# Nanobody substitutions against the ParE protein

Target, plasmid stabilization system protein ParE from Gammaproteobacteria (possibly a single domain): MRLKFTHESFNDLVRLREFIAEKNPSAAEKYARKLMSTIQNLIINPELGKILDEKPDVRELVAGNYIVRYSLRGDIIYILKVWHGKEYR

Starting nanobody (VHH): QVKLEESGGGLVQAGGSLRLSCAASGSTSSIAFMGWFRQAPGKEREFVADIYWDDDSTYYADSVKGRFTIYRDNYKNTVYLQMNSLKPEDTAVYYCNASDIEYLKRYWGQGTQVTVSS

Predicted starting complex, target first:
Amino acid sequence: MRLKFTHESFNDLVRLREFIAEKNPSAAEKYARKLMSTIQNLIINPELGKILDEKPDVRELVAGNYIVRYSLRGDIIYILKVWHGKEYR
Amino acid sequence: QVKLEESGGGLVQAGGSLRLSCAASGSTSSIAFMGWFRQAPGKEREFVADIYWDDDSTYYADSVKGRFTIYRDNYKNTVYLQMNSLKPEDTAVYYCNASDIEYLKRYWGQGTQVTVSS
Repeated sequence: MRLKFTHESFNDLVRLREFIAEKNPSAAEKYARKLMSTIQNLIINPELGKILDEKPDVRELVAGNYIVRYSLRGDIIYILKVWHGKEYR
Repeated sequence: QVKLEESGGGLVQAGGSLRLSCAASGSTSSIAFMGWFRQAPGKEREFVADIYWDDDSTYYADSVKGRFTIYRDNYKNTVYLQMNSLKPEDTAVYYCNASDIEYLKRYWGQGTQVTVSS
């Protein structure tokens, strides 16, 4: 399995990191590493996220306070959207 | 830090072709994908194309699909955008972008102007 990001999902990650960095730059680095490591676990466990009722091709993984929306297409895991649980999705 | 240098922009007649280049230098080991965005006057910056470093897989905006081709040189951190069948609506500043997955950062070039005359 290989991990891919859309330009939108990568922008989500950058935006989330920048939001934390405004208040605590060192926390932002720790956040970035932890969130990416959790997303990379999908390479080994691609079905870890729950299937969405309305979109059976789409899964959501809850990672602490963050939600990762992704799809599986062949040997590729597409990260579609990432947000904080208190954000608009 | 990552530095991006674009080149290859210019003035071309509609139906013509240009090839843009973007060379990445500096701390490039965690760059996962690179691509091109463009911004026309009075418009927001829009996605054009991406290419992944690991397998050369590509993505295109619908407006350029079939006309533009993104590819890279395996020996250099250089990405190319071949733009064929250019239209006046392709007129924009084209920005190279690199996405660093370790630090969750995007790097941008200074842009190269593409002008397509009718």

The site combines a target strand, R2 to F5, with a helical surface that includes H7, F10, N11, L13, V14, R17, A32, R33 and M36. The binder's CDR2 meets the strand, and its CDR3 lies against the helices. Numbering is sequential along each chain and follows no antibody scheme.

All structures and binding outcomes here are computational estimates, and none has been measured. Each variant is built on and compared with the incumbent, the best design so far.

## K105L

K105L in CDR3 is computed to be neutral. Leucine replaces a positive charge near target R17 with a nonpolar contact to that residue. Relieving the apparent repulsion brings no clear benefit, so the starting design stays.

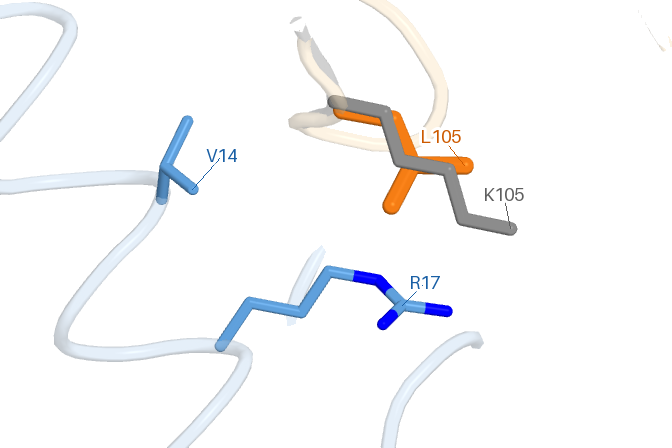
K105L beside target V14 and R17, with the old side chain gray, the new one orange and target residues blue. Each close-up shows one of several predicted models, with close polar atoms joined by dashes; some don't hold up in repeat predictions, and the text doesn't count them.

## Y52N

Y52N in CDR2 also makes little computed difference. Asparagine keeps the hydrogen bond to the target F5 backbone but gives up tyrosine's packing against K4. New contacts with target H7 and F10 may offset lost polar links to R2, K4 and Y78. The incumbent stands.

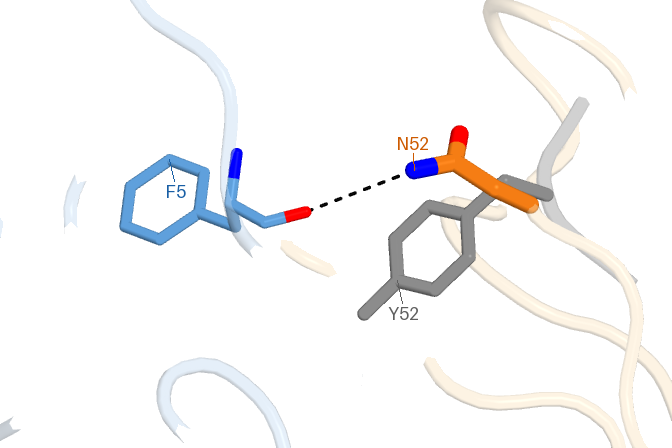
Y52N near target F5, with the old binder overlaid on the new pose.

## D54L/Y103L/R106I

Together, D54L/Y103L/R106I are computed to be unfavorable. In CDR2, L54 cannot make the salt bridge to target K4. In CDR3, L103 preserves a backbone hydrogen bond to target R17, while I106 rests against F10 and V14 without arginine's bond to N11. Lost polar pairing may explain the result, but no single substitution can be blamed.

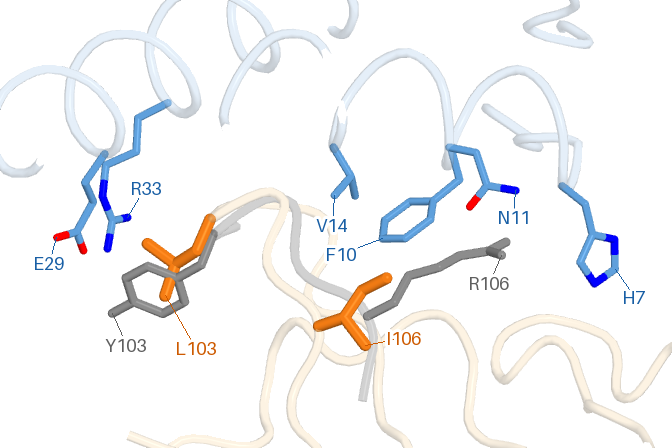
R106I and Y103L with target H7, F10, N11, V14, E29 and R33.

## D55Y

D55Y in CDR2 is computed to be unfavorable. Aspartate forms salt bridges with target R2 and K4, whereas tyrosine only leans against R2. The salt bridge from binder E102 to target R33 also disappears. An uncharged ring seems a poor exchange beside this basic strand.

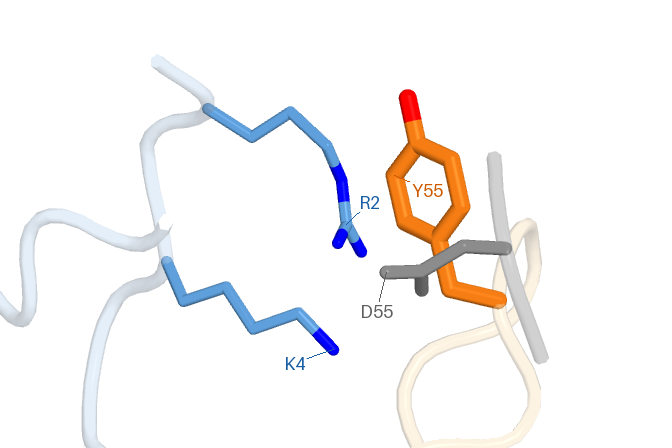
D55Y with target R2 and K4.

## S99T

For S99T in CDR3, the computed effect is unfavorable. Both side chains touch target F10, but binder Y59 loses its hold on target Y78. Threonine's extra methyl may crowd the interface and shift the binder.

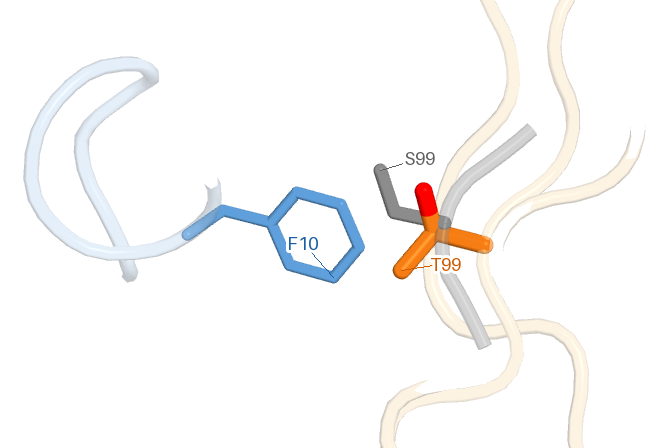
S99T beside target F10.

## L104I

L104I in CDR3 is computed to be favorable and becomes the incumbent. Isoleucine retains target L13 and A32, reaches V14 and M36, and exchanges packing against R17 for a backbone hydrogen bond to it. The two side chains are isomers, so branching closer to the backbone probably gives a better fit to this hydrophobic patch.

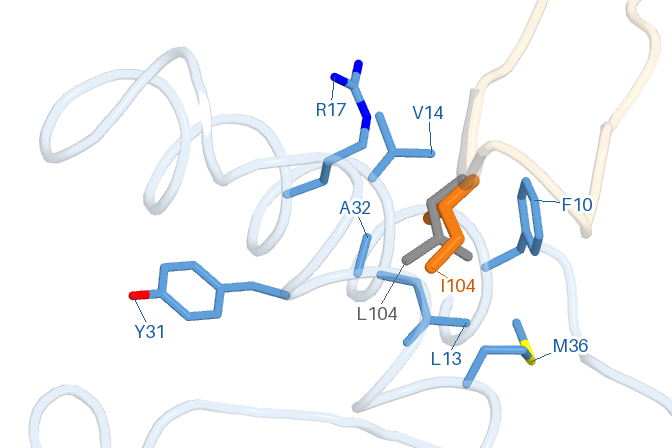
L104I among target F10, L13, V14, R17, Y31, A32 and M36.

## D54W/I101V/R106T

The combination D54W/I101V/R106T is computed to be strongly unfavorable. W54 gives up the salt bridge to target K4 and only grazes R2. In CDR3, V101 still meets target F5 and F10, but the short T106 hardly reaches F10 and V14. Binder D55 also loses target R2. Both loops appear to loosen, though the individual contributions cannot be separated.

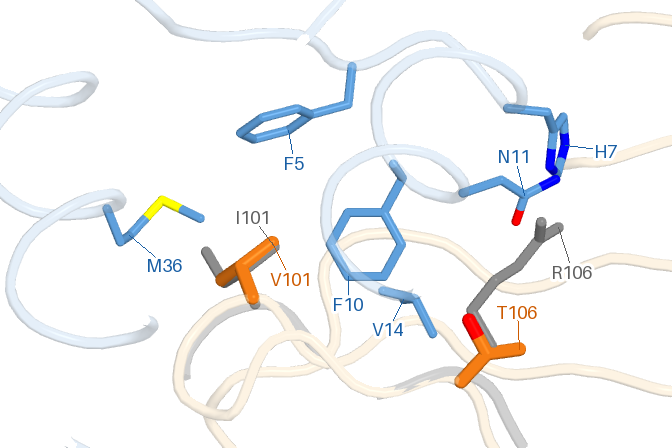
I101V and R106T with target F5, H7, F10, N11, V14 and M36.

## D55S

D55S comes out as unfavorable in the computation. Serine hydrogen-bonds to target K4 but cannot replace the salt bridges to R2 and K4. A small polar group without the charge appears insufficient.

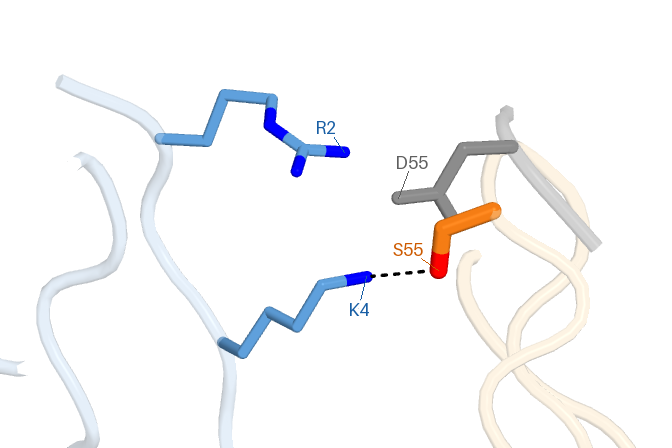
D55S with target R2 and K4.

## K105D

K105D is computed to be strongly unfavorable. Lysine lies against target R17 in the incumbent, and an acid might seem a natural partner for that arginine. Yet the variant cannot be placed reliably on the target, so there are no trustworthy contacts to explain the loss.

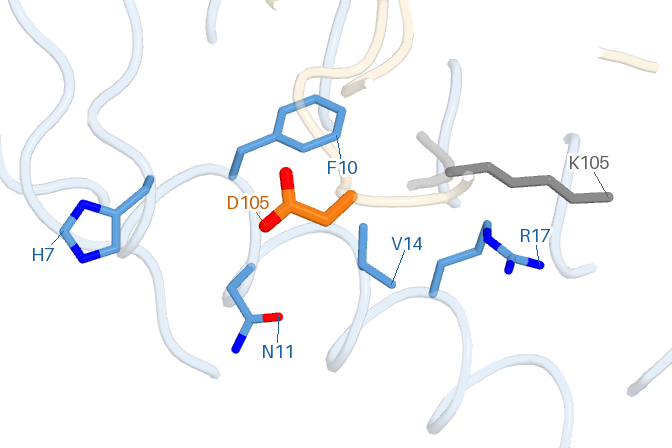
K105D overlaid on the earlier design's pose, with target H7, F10, N11, V14 and R17.

## S99A

S99A is computed to be favorable and joins L104I in the incumbent. Alanine keeps the contact with target F10, although binder K105 slips away from target R17. Given the threonine result, a small side chain with no hydroxyl probably suits this spot against the aromatic ring.

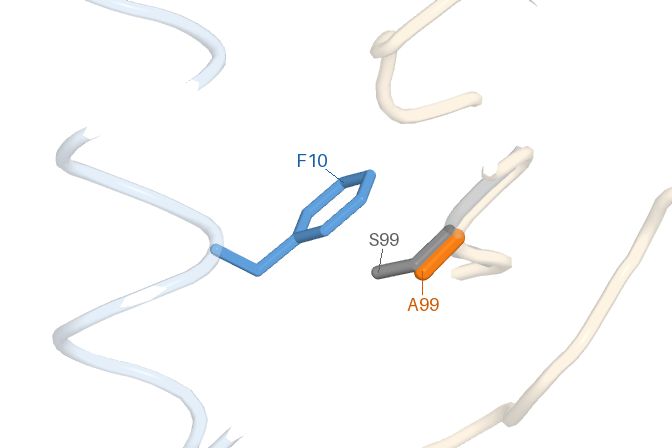
S99A beside target F10.

## A32L

The computed effect of A32L, in the binder's CDR1, is strongly unfavorable. Alanine has no consistent target contact, while leucine reaches target F5. Binder I101 and Y103 also gain contacts, but R106 loses its hydrogen bond to the target H7 backbone. The added bulk may disturb how the loops sit.

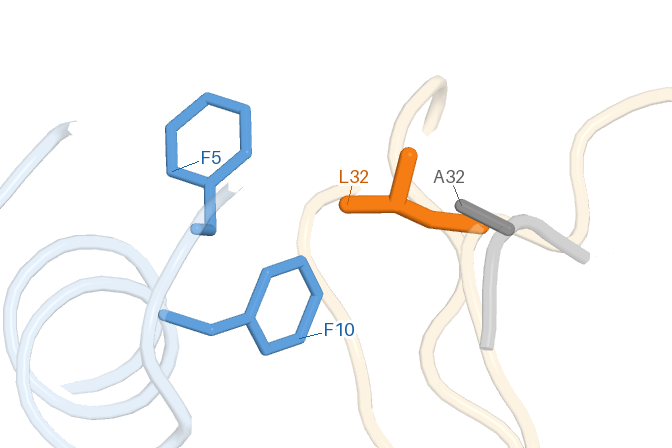
Binder A32L with target F5 and F10.

## Y52Q

Y52Q is computed to be unfavorable. Glutamine preserves both the packing against target K4 and the bond to the F5 backbone, so local contacts do not explain the result. Farther off, binder I104 loses its backbone bond to target R17, while I101 gains M36.

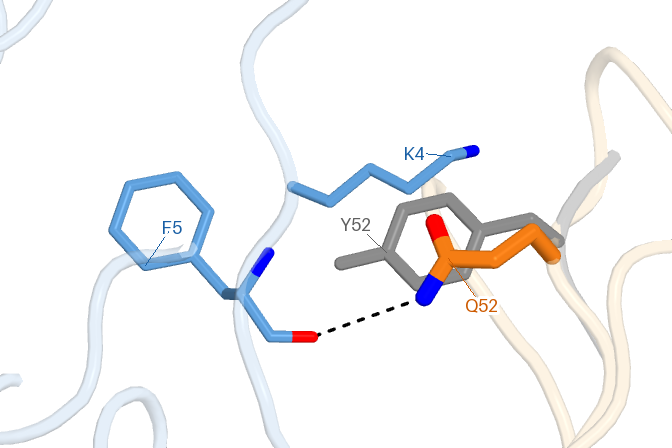
Y52Q with target K4 and F5.

## K105R

K105R leaves computed binding essentially unchanged and is not kept. Lysine now only brushes target F10, V14 and R17, and arginine brings its positive charge close to R17. Like charges again seem tolerated here.

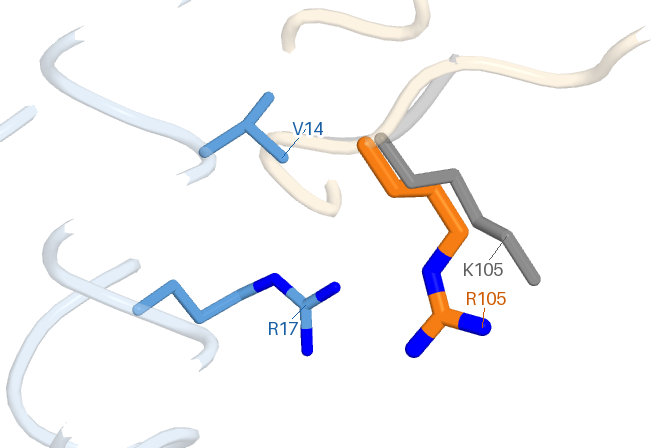
K105R near target V14 and R17.

## D55E

Computed binding is less favorable with D55E. Glutamate keeps the charge, yet loses the salt bridges to target R2 and K4 and finds no lasting partner. Taken with tyrosine and serine, this suggests that the position needs both aspartate's charge and its short reach.

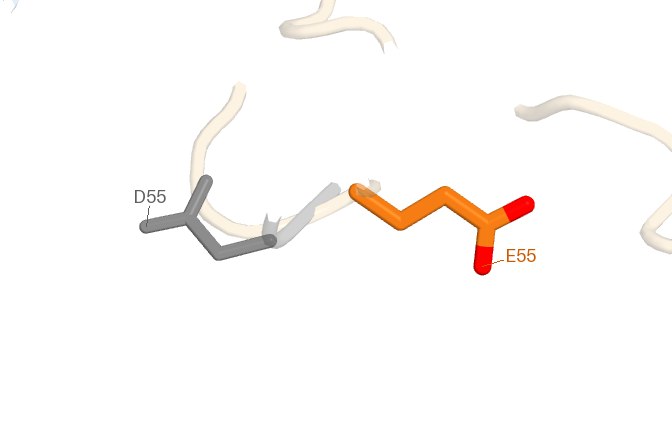
D55E with the old binder overlaid on the new pose and no target residue close enough to draw.

## Y59S/Y103R/K105R

Y59S/Y103R/K105R is computed to be favorable, and all three substitutions enter the incumbent. S59 in CDR2 gives up tyrosine's contact with target Y78. Y103 skims target R17, E29 and R33, whereas R103 skims only R17. R105 now lies against target R17 despite their like charges.

These contacts offer no clear reason for the gain. K105R alone is neutral, which points to the other substitutions or to the combination.

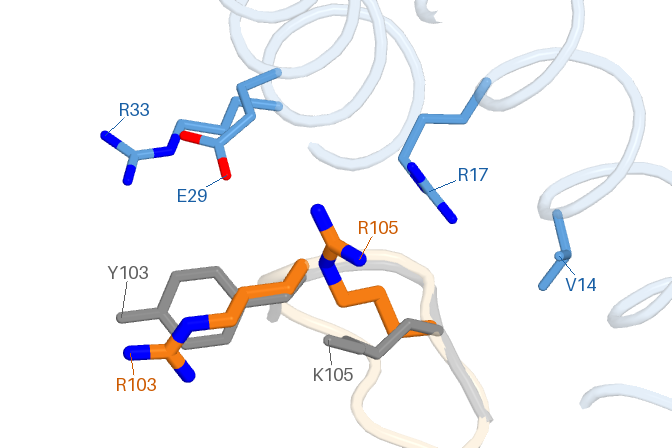
K105R and Y103R with target V14, R17, E29 and R33.

## A32L on the current incumbent

In this background, binder A32L is again computed to be unfavorable, though less severely. Leucine reaches target F5 as before, and this time binder D54 loses its salt bridge to target K4. In both backgrounds the new hydrophobic contact comes with a polar loss elsewhere, consistent with crowding.

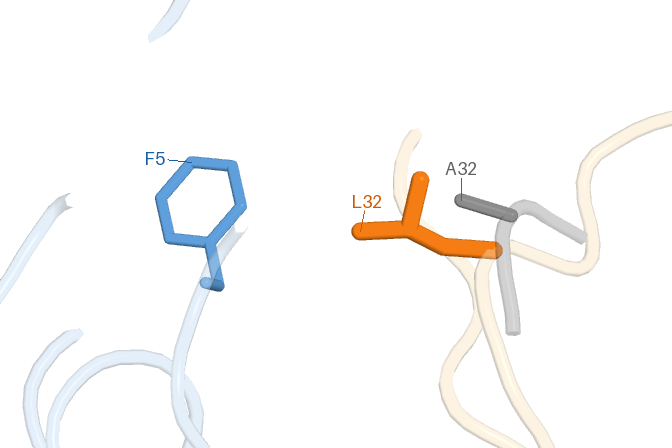
Binder A32L beside target F5.

## Y52R

Y52R has an unfavorable computed effect. Arginine keeps the bond to the target F5 backbone but loses the packing against K4. Contacts around target H7 and F10 rearrange, and binder D55 loses target R2. A positive charge may be unwelcome by this basic strand, although the neutral asparagine variant shows similar shifts, so the cause is uncertain.

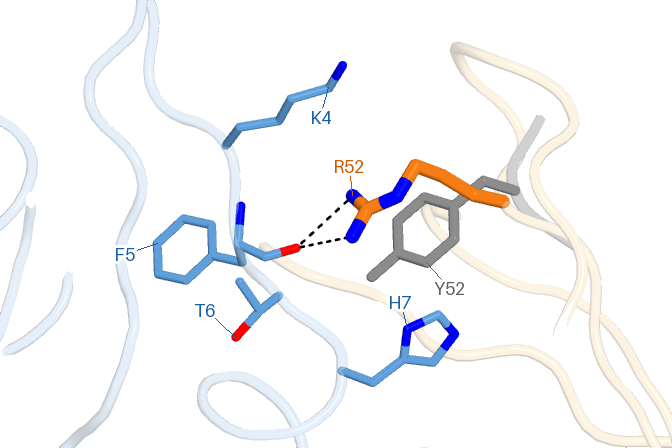
Y52R with target K4, F5, T6 and H7, the old binder overlaid on the new pose.

## S57D

S57D in CDR2 is computed to be neutral. Aspartate turns serine's hydrogen bond with target K4 into a salt bridge, while binder D54 loses its own bridge to that lysine. The acids appear simply to trade places, and the incumbent is retained.

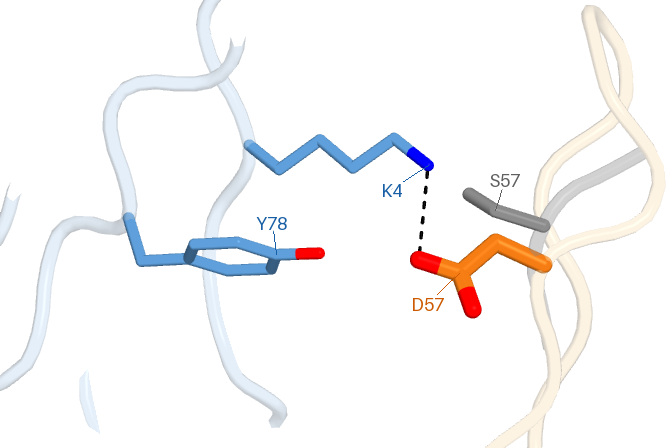
S57D with target K4 and Y78.

## Final design

The best design carries Y59S/S99A/Y103R/L104I/K105R. It is computed to be far more favorable than the start, with moderate confidence in the modelled interface.

Final sequence: QVKLEESGGGLVQAGGSLRLSCAASGSTSSIAFMGWFRQAPGKEREFVADIYWDDDSTSYADSVKGRFTIYRDNYKNTVYLQMNSLKPEDTAVYYCNAADIERIRRYWGQGTQVTVSS

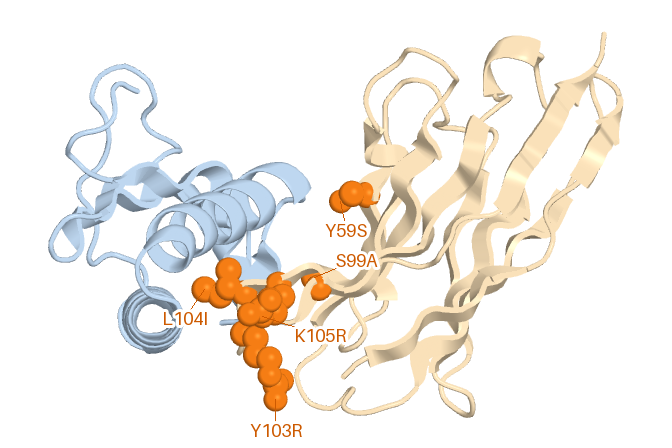
The final complex, with the target pale blue, the binder pale orange and side chains that differ from the start as orange spheres.

## What the predictions favor

On the helical face, the predictions favor closely fitted nonpolar side chains: isoleucine at binder 104 against target L13, V14, A32 and M36, and alanine at binder 99 against F10. Binder F33 and F47 add aromatic contacts with target F10 and H7. Binder R106 lies along target F10 and hydrogen-bonds to N11 and the H7 backbone. Both variants that replace it do worse, though each also changes D54 and another residue.

On the strand, they favor aspartate at binder 55 for target R2 and K4, supported by D54 and S57, with no gain from an extra acid at 57. Tyrosine at binder 52 bonds to the target F5 backbone, and of its replacements only asparagine holds level. Binder 105 tolerates lysine, leucine or arginine, while S59 and R103 are supported only in combination with R105.

The predictions argue against leucine at binder 32, threonine at 99, glutamine or arginine at 52, and aspartate at 105. They also argue against replacing D55, even with glutamate.